The target was the regulatory protein RecX from Anaerolineae, possibly a single domain of it. Its binding site was a helical surface mixing aromatic, aliphatic and charged side chains.

Target sequence: MLQSKKRVADAIDYLQEQATLDAAYRRDDDIVHYEKIILVLKRMGYRRAVAYLKTEAAIWRAMKRKQEYDLYRVVLNMVLPPK

Starting nanobody (VHH): QVQLVESGGGSVQAGGSLRLSCAASGNTVSDYNMGWFRQAPGKEREGVAALYISDGSTYYADSVKGRFTVSLDNAKNTVYLQMNSLKPEDTALYYCAANDAGLRFRGLRTPLWVYWGQGTQVTVSA

A model of the two together, with the target as the first chain:
């Protein structure tokens, strides 16, 4: 439980950092995803937030939208327990 | 699927230099962002250096800036880490890592990296 809270907090901090990068490294449409993911991580419980992220990743993969899929995949890697 | 093999590790006295190599097979290194990580005994794995292929940007841990340089040789399908002015604190198992070139996330955080080598030991004696 404490470990999952730390992983979630680290993910939020990371997404906030990415949102402030220079426009050369950050796209405006990515900001929409960052802000939504941050809200989900802050407002939902851990299990529901993970389920949301898995659902989003699956949808973007099925649509063959690799860049969006990768956004959700990386966040999952941050919040799930280490392998 | 890319496979990564590190080499060039060894023992060296403080102040010395080493060059690590990471040979890729199965895919061209130019399809990936490439990174170097290290793990000292009892410590968490940490990012050391990365090269992002889309714009050639490099990232370095503060502790190695000015001493370490990451570079790419496409012809040899190999990424290098040149390590100069080595310190005992640089002693660690060094890993090569990669992620897909299209990844828009930046930095040295371990969860960004998907493909990993087995590591090469670097030991720096006082």
């Amino acid at each position: 439980m404490l470990q999952s809270k730390k992983r979630v907090a680290d993910a939020i901090d990371y997404l906030q950092e990415q949102a402030t990068l220079d426009a050369a490294y950050r796209r405006d449409d990515d900001i929409v995803h960052y802000e939504k993911i941050i809200l989900v991580l802050k407002r939902m419980g851990y299990r529901r937030a993970v389920a949301y992220l898995k659902t989003e990743a699956a949808i973007w993969r099925a649509m063959k939208r690799k860049q969006e899929y990768d956004l959700y995949r990386v966040v999952l890697n941050m919040v799930l327990p280490p392998k | 699927q890319v496979q990564l093999v590190e080499s060039g590790g060894g023992s060296v006295q403080a102040g010395g230099s080493l060059r690590l190599s990471c040979a890729a097979s199965g895919n061209t290194v130019s399809d990936y962002n490439m990174g170097w990580f290290r793990q000292a005994p009892g410590k968490e794995r940490e990012g050391v250096a990365a090269l992002y292929i889309s714009d050639g940007s490099t990232y370095y841990a503060d502790s190695v800036k000015g001493r370490f340089t990451v570079s790419l040789d496409n012809a040899k399908n190999t990424v290098y880490l040149q390590m100069n002015s080595l310190k005992p604190e640089d002693t660690a198992l060094y890993y090569c890592a990669a992620n897909d070139a299209g990844l828009r996330f930046r930095g040295l955080r371990t969860p960004l990296w998907v493909y990993w080598g087995q590591g090469t030991q670097v030991t720096v004696s006082a």

Residues were numbered sequentially along each chain, without an antibody numbering scheme. All structures and binding outcomes were computed, not measured experimentally. Every change was made in the nanobody, on the best design so far, called the current lead.

## Design 1: Y59L, R104Y

Tyr59 in CDR2 grazed target Tyr25. Arg104 in CDR3 formed a salt bridge with target Asp30, hydrogen-bonded to Gln67 and lay against the like-charged Arg27. When it came to this pair, predicted binding got worse. No reliable pose emerged. Losing the salt bridge may have mattered, although the changes were not separated.

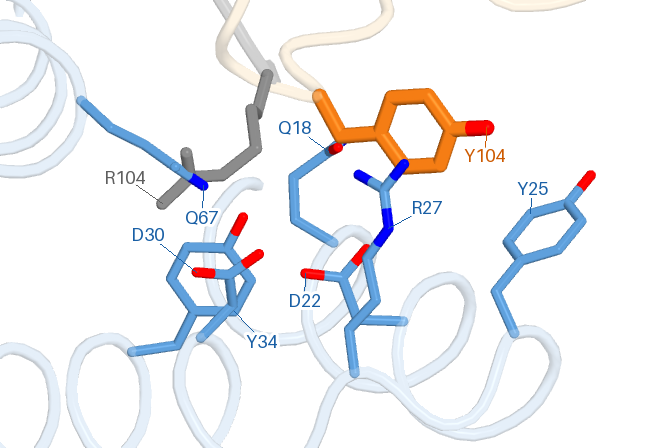
R104Y near target Arg27, Asp30 and Gln67, with the old side chain gray, the new one orange and target residues blue. Here and below, any dashes link polar atoms that lie close in one sampled model; the discussion ignores those that don't recur across predictions.

## Design 2: D55W, F105W

Asp55 in CDR2 brushed target Tyr25, while Phe105 in CDR3 nestled among target Tyr14, Leu15, Gln18, Tyr34, Leu71 and Val74. Relative to the current lead, predicted binding deteriorated. The binder could not be placed confidently, perhaps because tryptophan overfilled the largely hydrophobic pocket around Phe105.

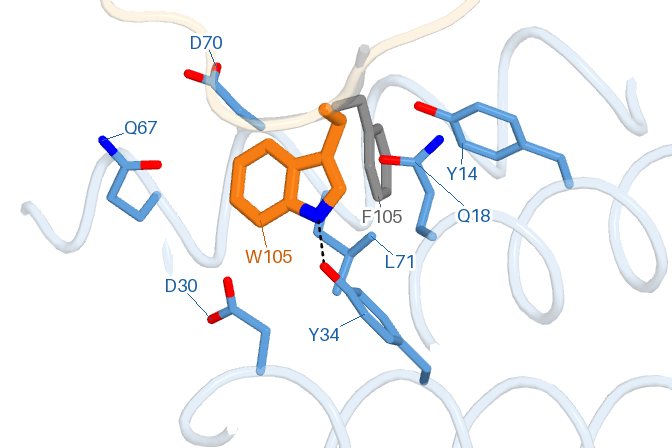
F105W with target Tyr14, Gln18, Tyr34 and Leu71.

## Design 3: D100K, P111R

In CDR3, Asp100 formed a salt bridge with target Lys66 but sat near the like-charged Asp70, and Pro111 rested on target Asn77 and Met78. In the model, these changes appeared to compromise binding. The pose was uncertain. Lysine might have repelled Lys66, or arginine disturbed the loop.

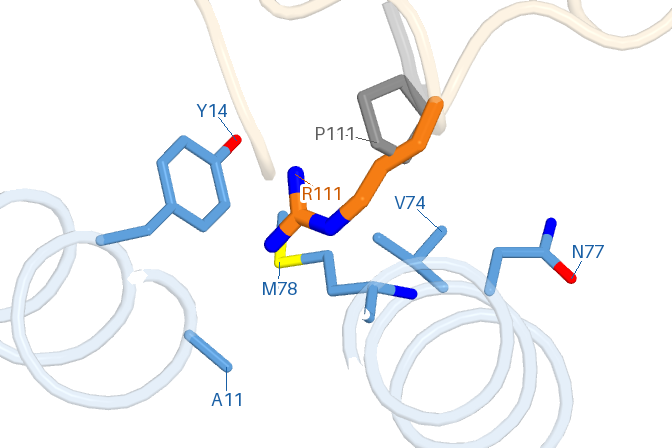
P111R laid onto the earlier design's pose, beside target Asn77 and Met78.

## Design 4: R104W, R106I

Arg104 paired with target Asp30. Its CDR3 neighbor Arg106 contacted target Tyr25 and made backbone hydrogen bonds with Tyr14 and Gln18. With both replaced, predicted binding got worse. No dependable pose was found; two hydrophobic side chains may have suited this partly acidic patch poorly.

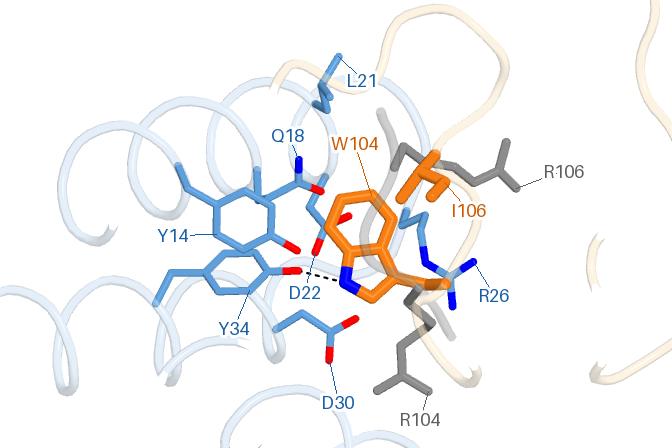
R104W and R106I near target Gln18, Asp22 and Asp30.

## Design 5: T110E

Thr110 in CDR3 had no consistent contact with the target. Compared with the current lead, predicted binding remained about the same. Glutamate found no steady partner either, which probably explained the indifference. The change was not kept.

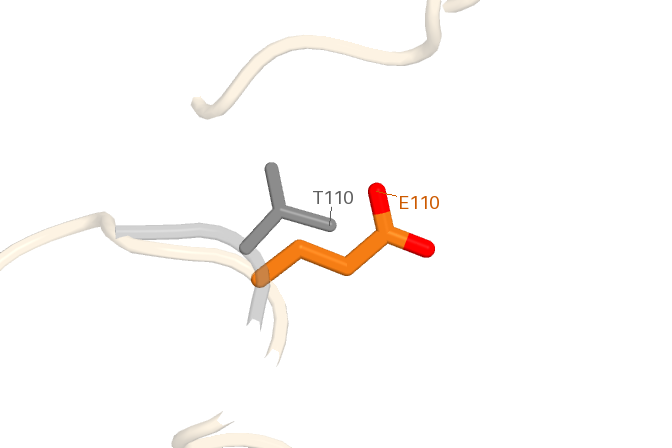
T110E, with no target residue close enough to be drawn.

## Design 6: L103T, F105Y

Leu103 in CDR3 lay against target Asp70, and Phe105 occupied the pocket by target Leu71 and Val74. The pair appeared to weaken modelled binding. The arrangement of the complex was unresolved. Both changes added hydroxyl groups, which are costly to bury without a hydrogen-bond partner.

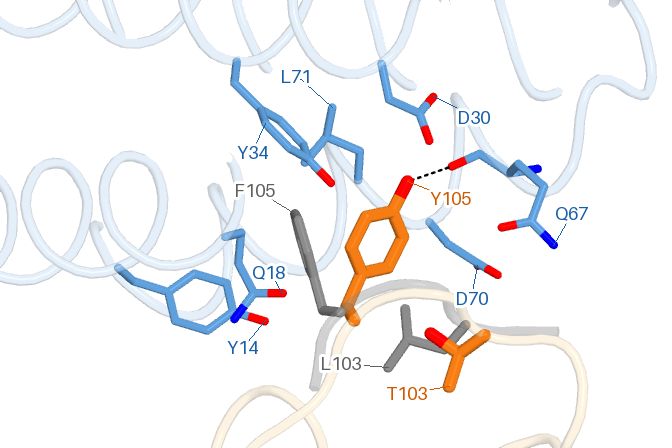
F105Y and L103T with target Tyr34, Asp70 and Leu71.

## Design 7: D100Y

Asp100 sat between an attractive target Lys66 and a repulsive Asp70. With tyrosine there, predicted binding got better, and this design became the current lead.

The pose shifted. Tyr100 packed against target Lys66, Gln67 and Asp70 and made a backbone hydrogen bond with Asp70. Binder Leu103 reached target Leu71, binder Val114 reached Asp70, and binder Trp113 gained a backbone hydrogen bond with Asn77. Binder Arg104 lost its packing on Gln67, and Arg106 its backbone bonds. The broader CDR3 packing plausibly outweighed these losses and that of the salt bridge.

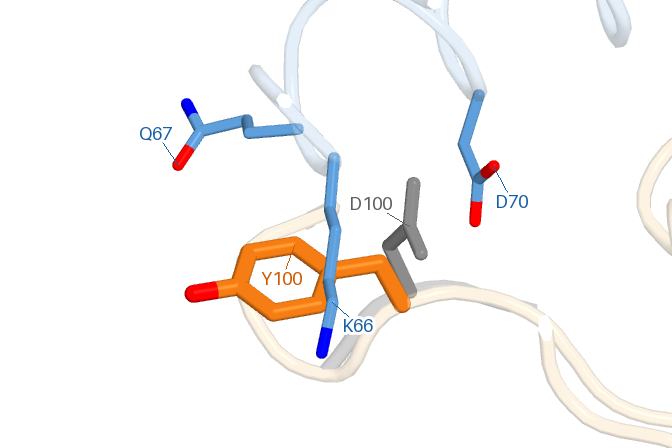
D100Y with target Lys66, Gln67 and Asp70, the old binder laid onto the new pose.

## Design 8: G102N, F105W

Gly102 in CDR3 only skimmed target Gln67, whereas Phe105 contacted target Tyr14, Gln18, Leu71 and Val74. Against the current lead, predicted binding deteriorated sharply. No credible pose remained. Crowding by tryptophan or loss of glycine's backbone freedom could have been responsible.

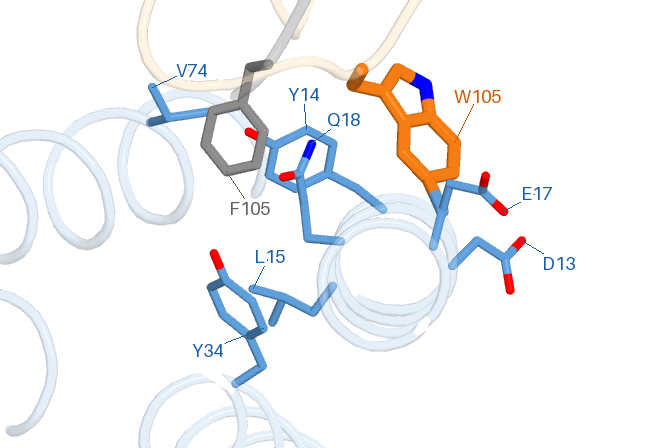
F105W with target Tyr14, Gln18, Tyr34 and Val74.

## Design 9: S54R, Y100D

Ser54 in CDR2 lacked a steady target contact, and Tyr100 lay along target Lys66, Gln67 and Asp70. Together, the changes appeared to boost predicted binding, and both were carried forward.

The restored Asp100 kept tyrosine's contacts and regained the Lys66 salt bridge, though it again neighbored Asp70. Binder Arg109 stopped packing on target Tyr14. This lead differed from the starting nanobody only by S54R, yet Arg54 merely approached the like-charged target Arg27, so its contacts did not explain the gain.

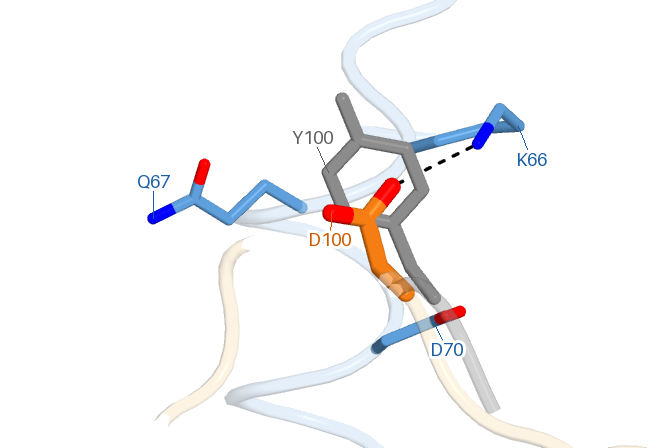
Y100D with target Lys66, Gln67 and Asp70.

## Design 10: L112T

Leu112 in CDR3 rested on target Tyr14. When it came to threonine, predicted binding got much worse. Thr112 contacted target Val74 instead, and the pose moved. Binder Arg104 and Arg106 regained contacts with target Gln67 and Gln18, respectively, but binder Asp100 lost its packing on Lys66 and Gln67 and its backbone bond with Asp70. A short, polar side chain probably could not brace the loop against Tyr14.

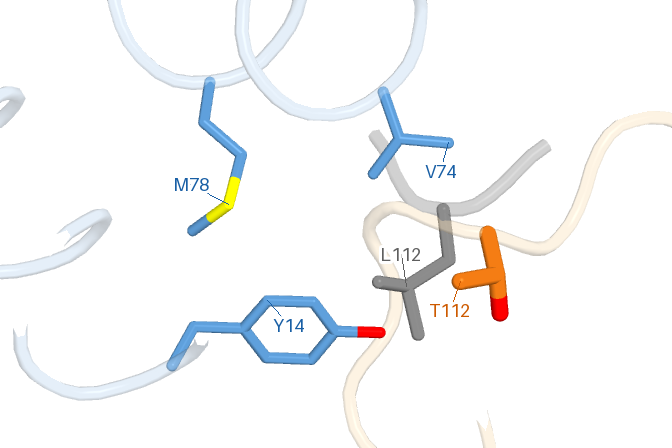
L112T with target Tyr14, Val74 and Met78.

## Design 11: P111R, L112S

Pro111 packed on target Asn77 and Met78 and made a backbone hydrogen bond with Asn77; Leu112 touched target Tyr14. Relative to the current lead, predicted binding fell steeply. The model offered no trustworthy pose. Serine, like threonine, was probably too small and polar at 112, though arginine may have contributed.

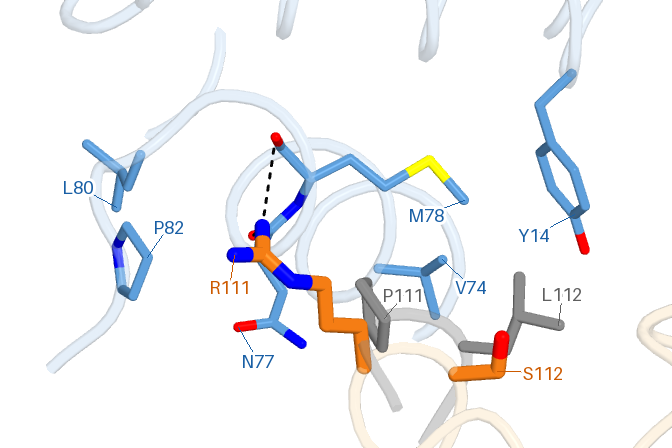
P111R and L112S near target Tyr14, Asn77 and Met78.

## Design 12: P111W, Y115S

Pro111 adjoined target Asn77 and Met78, and Tyr115 in CDR3 both packed against and hydrogen-bonded to target Asp70. These changes appeared to compromise modelled binding severely. Placement was uncertain. Serine was probably too short to reach Asp70, and tryptophan added considerable bulk.

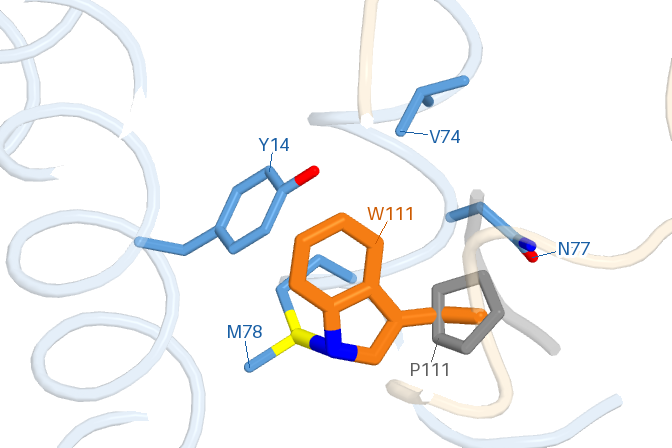
P111W with target Tyr14, Val74, Asn77 and Met78.

## Design 13: L103N, F105H

Leu103 covered target Asp70 and Leu71, beside Phe105 in its pocket. For this pair, predicted binding got far worse. No convincing pose was obtained, consistent with polar side chains being poorly suited to the surface around target Leu71 and Val74.

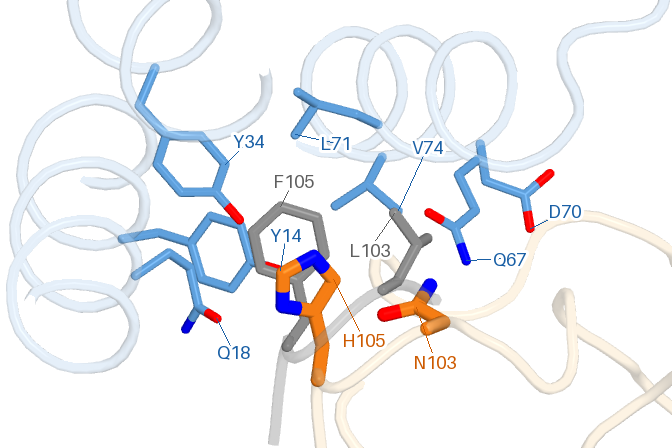
F105H and L103N with target Tyr14, Asp70, Leu71 and Val74.

## Design 14: L112V, Y115G

Leu112 contacted target Tyr14, and Tyr115 engaged target Asp70. Compared with the current lead, predicted binding deteriorated greatly. The pose could not be established. Valine shortened one contacting side chain and glycine removed the other, likely loosening the loop at two points.

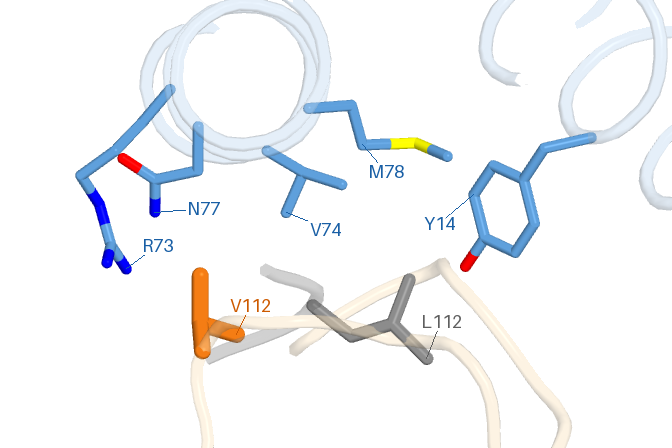
L112V with target Tyr14, Val74 and Met78.

## Design 15: L112Y

Leu112 again started against target Tyr14. In the model, tyrosine appeared to be neutral for binding, and it was not adopted. Tyr112 kept the Tyr14 contact and added target Met78, which binder Phe105 now touched too. The position seemed to need enough nonpolar bulk to reach Tyr14, with little reward for more.

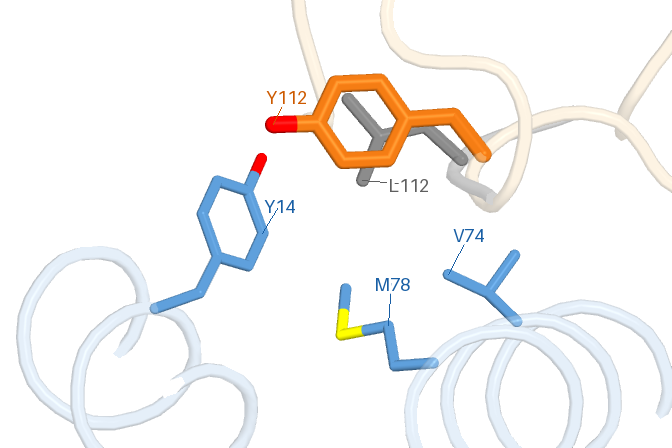
L112Y with target Tyr14, Val74 and Met78.

## Design 16: P111M, V114S

Pro111 met target Asn77 and Met78, while Val114 in CDR3 packed against target Asp70 and Arg73. With these changes, predicted binding got much worse. No pose was well supported. The loss of valine's packing surface or of proline's rigidity might have been the cause.

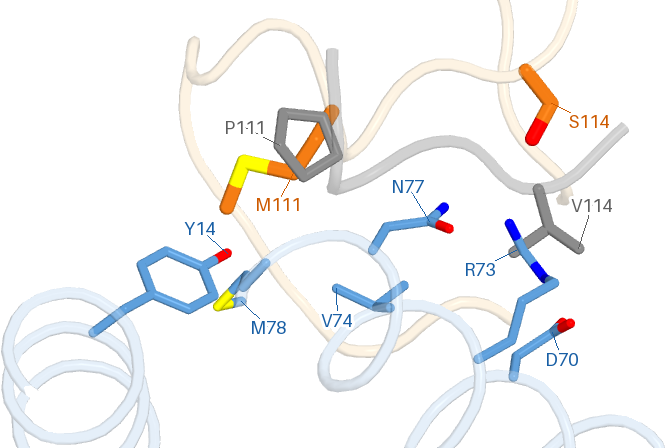
P111M and V114S with target Asp70, Arg73, Asn77 and Met78.

## Design 17: N99L

Asn99 in CDR3 made only glancing contact with target Asp70. Relative to the current lead, predicted binding improved, and the change was retained. Leu99 lightly touched target Asp70 and Val74, and binder Leu103 gained packing on target Gln67. With so little direct contact, leucine may have helped by settling the loop.

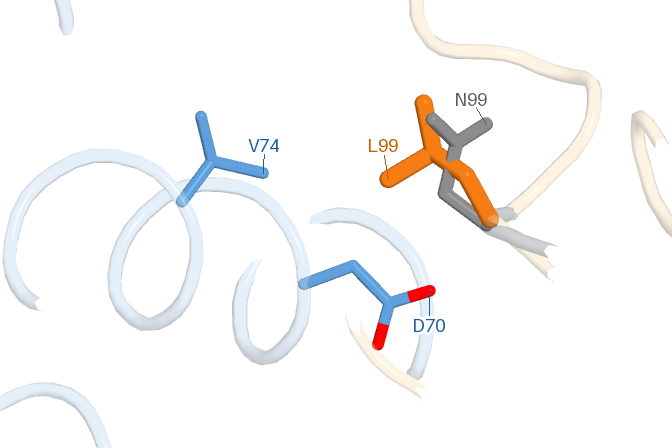
N99L with target Asp70 and Val74.

## Design 18: P111D, L112T

Pro111 lay on target Asn77 and Met78, and Leu112 on target Tyr14. The combination appeared to impair modelled binding severely. It gave no reliable pose. L112T alone had caused a large predicted loss, so aspartate was not necessarily at fault.

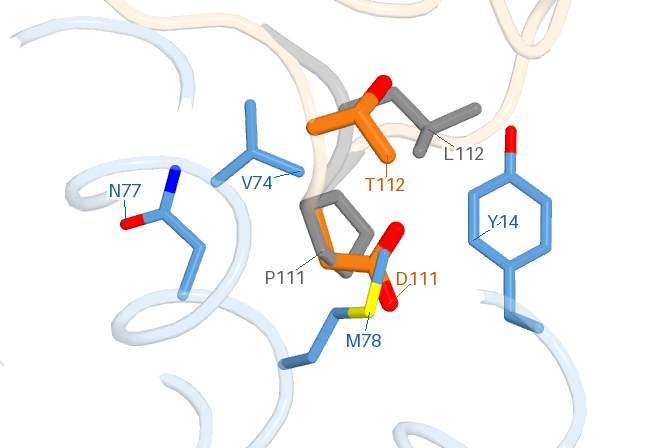
P111D and L112T laid onto the earlier design's pose, near target Tyr14, Asn77 and Met78.

## Design 19: I53T, P111D

Ile53 in CDR2 had no persistent target contact, while Pro111 touched target Asn77 and Met78. When it came to this pair, predicted binding got better, and both changes were kept.

Thr53 made no steady contact either. Asp111 retained the packing and backbone hydrogen bond with Asn77 but lost Met78. These contacts did not account for the gain, and neither change could be credited alone. Aspartate was evidently tolerated here, pointing to Thr112 as the likelier problem in design 18.

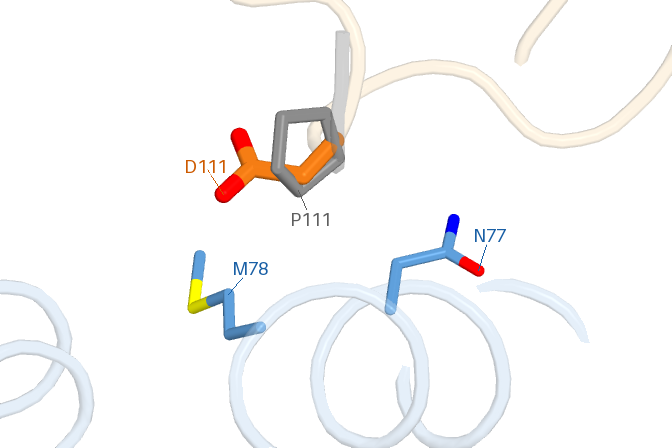
P111D with target Asn77 and Met78.

## The resulting nanobody

Design 19 was the best overall, carrying I53T, S54R, N99L and P111D. It had a confidently modelled interface and was predicted to bind far better than the starting nanobody.

Final sequence: QVQLVESGGGSVQAGGSLRLSCAASGNTVSDYNMGWFRQAPGKEREGVAALYTRDGSTYYADSVKGRFTVSLDNAKNTVYLQMNSLKPEDTALYYCAALDAGLRFRGLRTDLWVYWGQGTQVTVSA

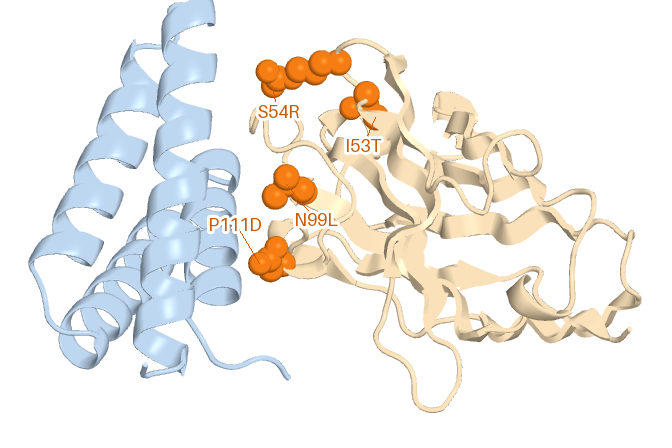
The final complex, with the target pale blue, the binder pale orange and side chains differing from the start as orange spheres.

## What the predictions favored

CDR3 carried most of the interface, with binder Asp31 and Tyr32 in CDR1 adding contacts to target Lys66. The predictions favored a hydrophobic core: binder Phe105 among target Tyr14, Gln18, Tyr34, Leu71 and Val74, Leu103 over Gln67, Asp70 and Leu71, and a large side chain at 112, leucine or tyrosine, against Tyr14. Leucine was preferred to asparagine at binder position 99.

Around this core, binder Asp100 paired with target Lys66, although tyrosine also served there. Binder Arg104 finished paired with target Asp22 and lying on Tyr25. Binder Val114 and Tyr115 covered target Asp70, with tyrosine supplying a hydrogen bond, while binder Asp111 and Trp113 held target Asn77 through backbone hydrogen bonds.

The clearest thing to avoid was a small polar residue at binder position 112. On the weaker evidence of paired changes, the predictions also disfavored enlarging Phe105, adding polarity at 103 or 105, replacing Arg104 with an aromatic residue, placing lysine at 100, putting long or bulky side chains at 111, and trimming Val114 or Tyr115.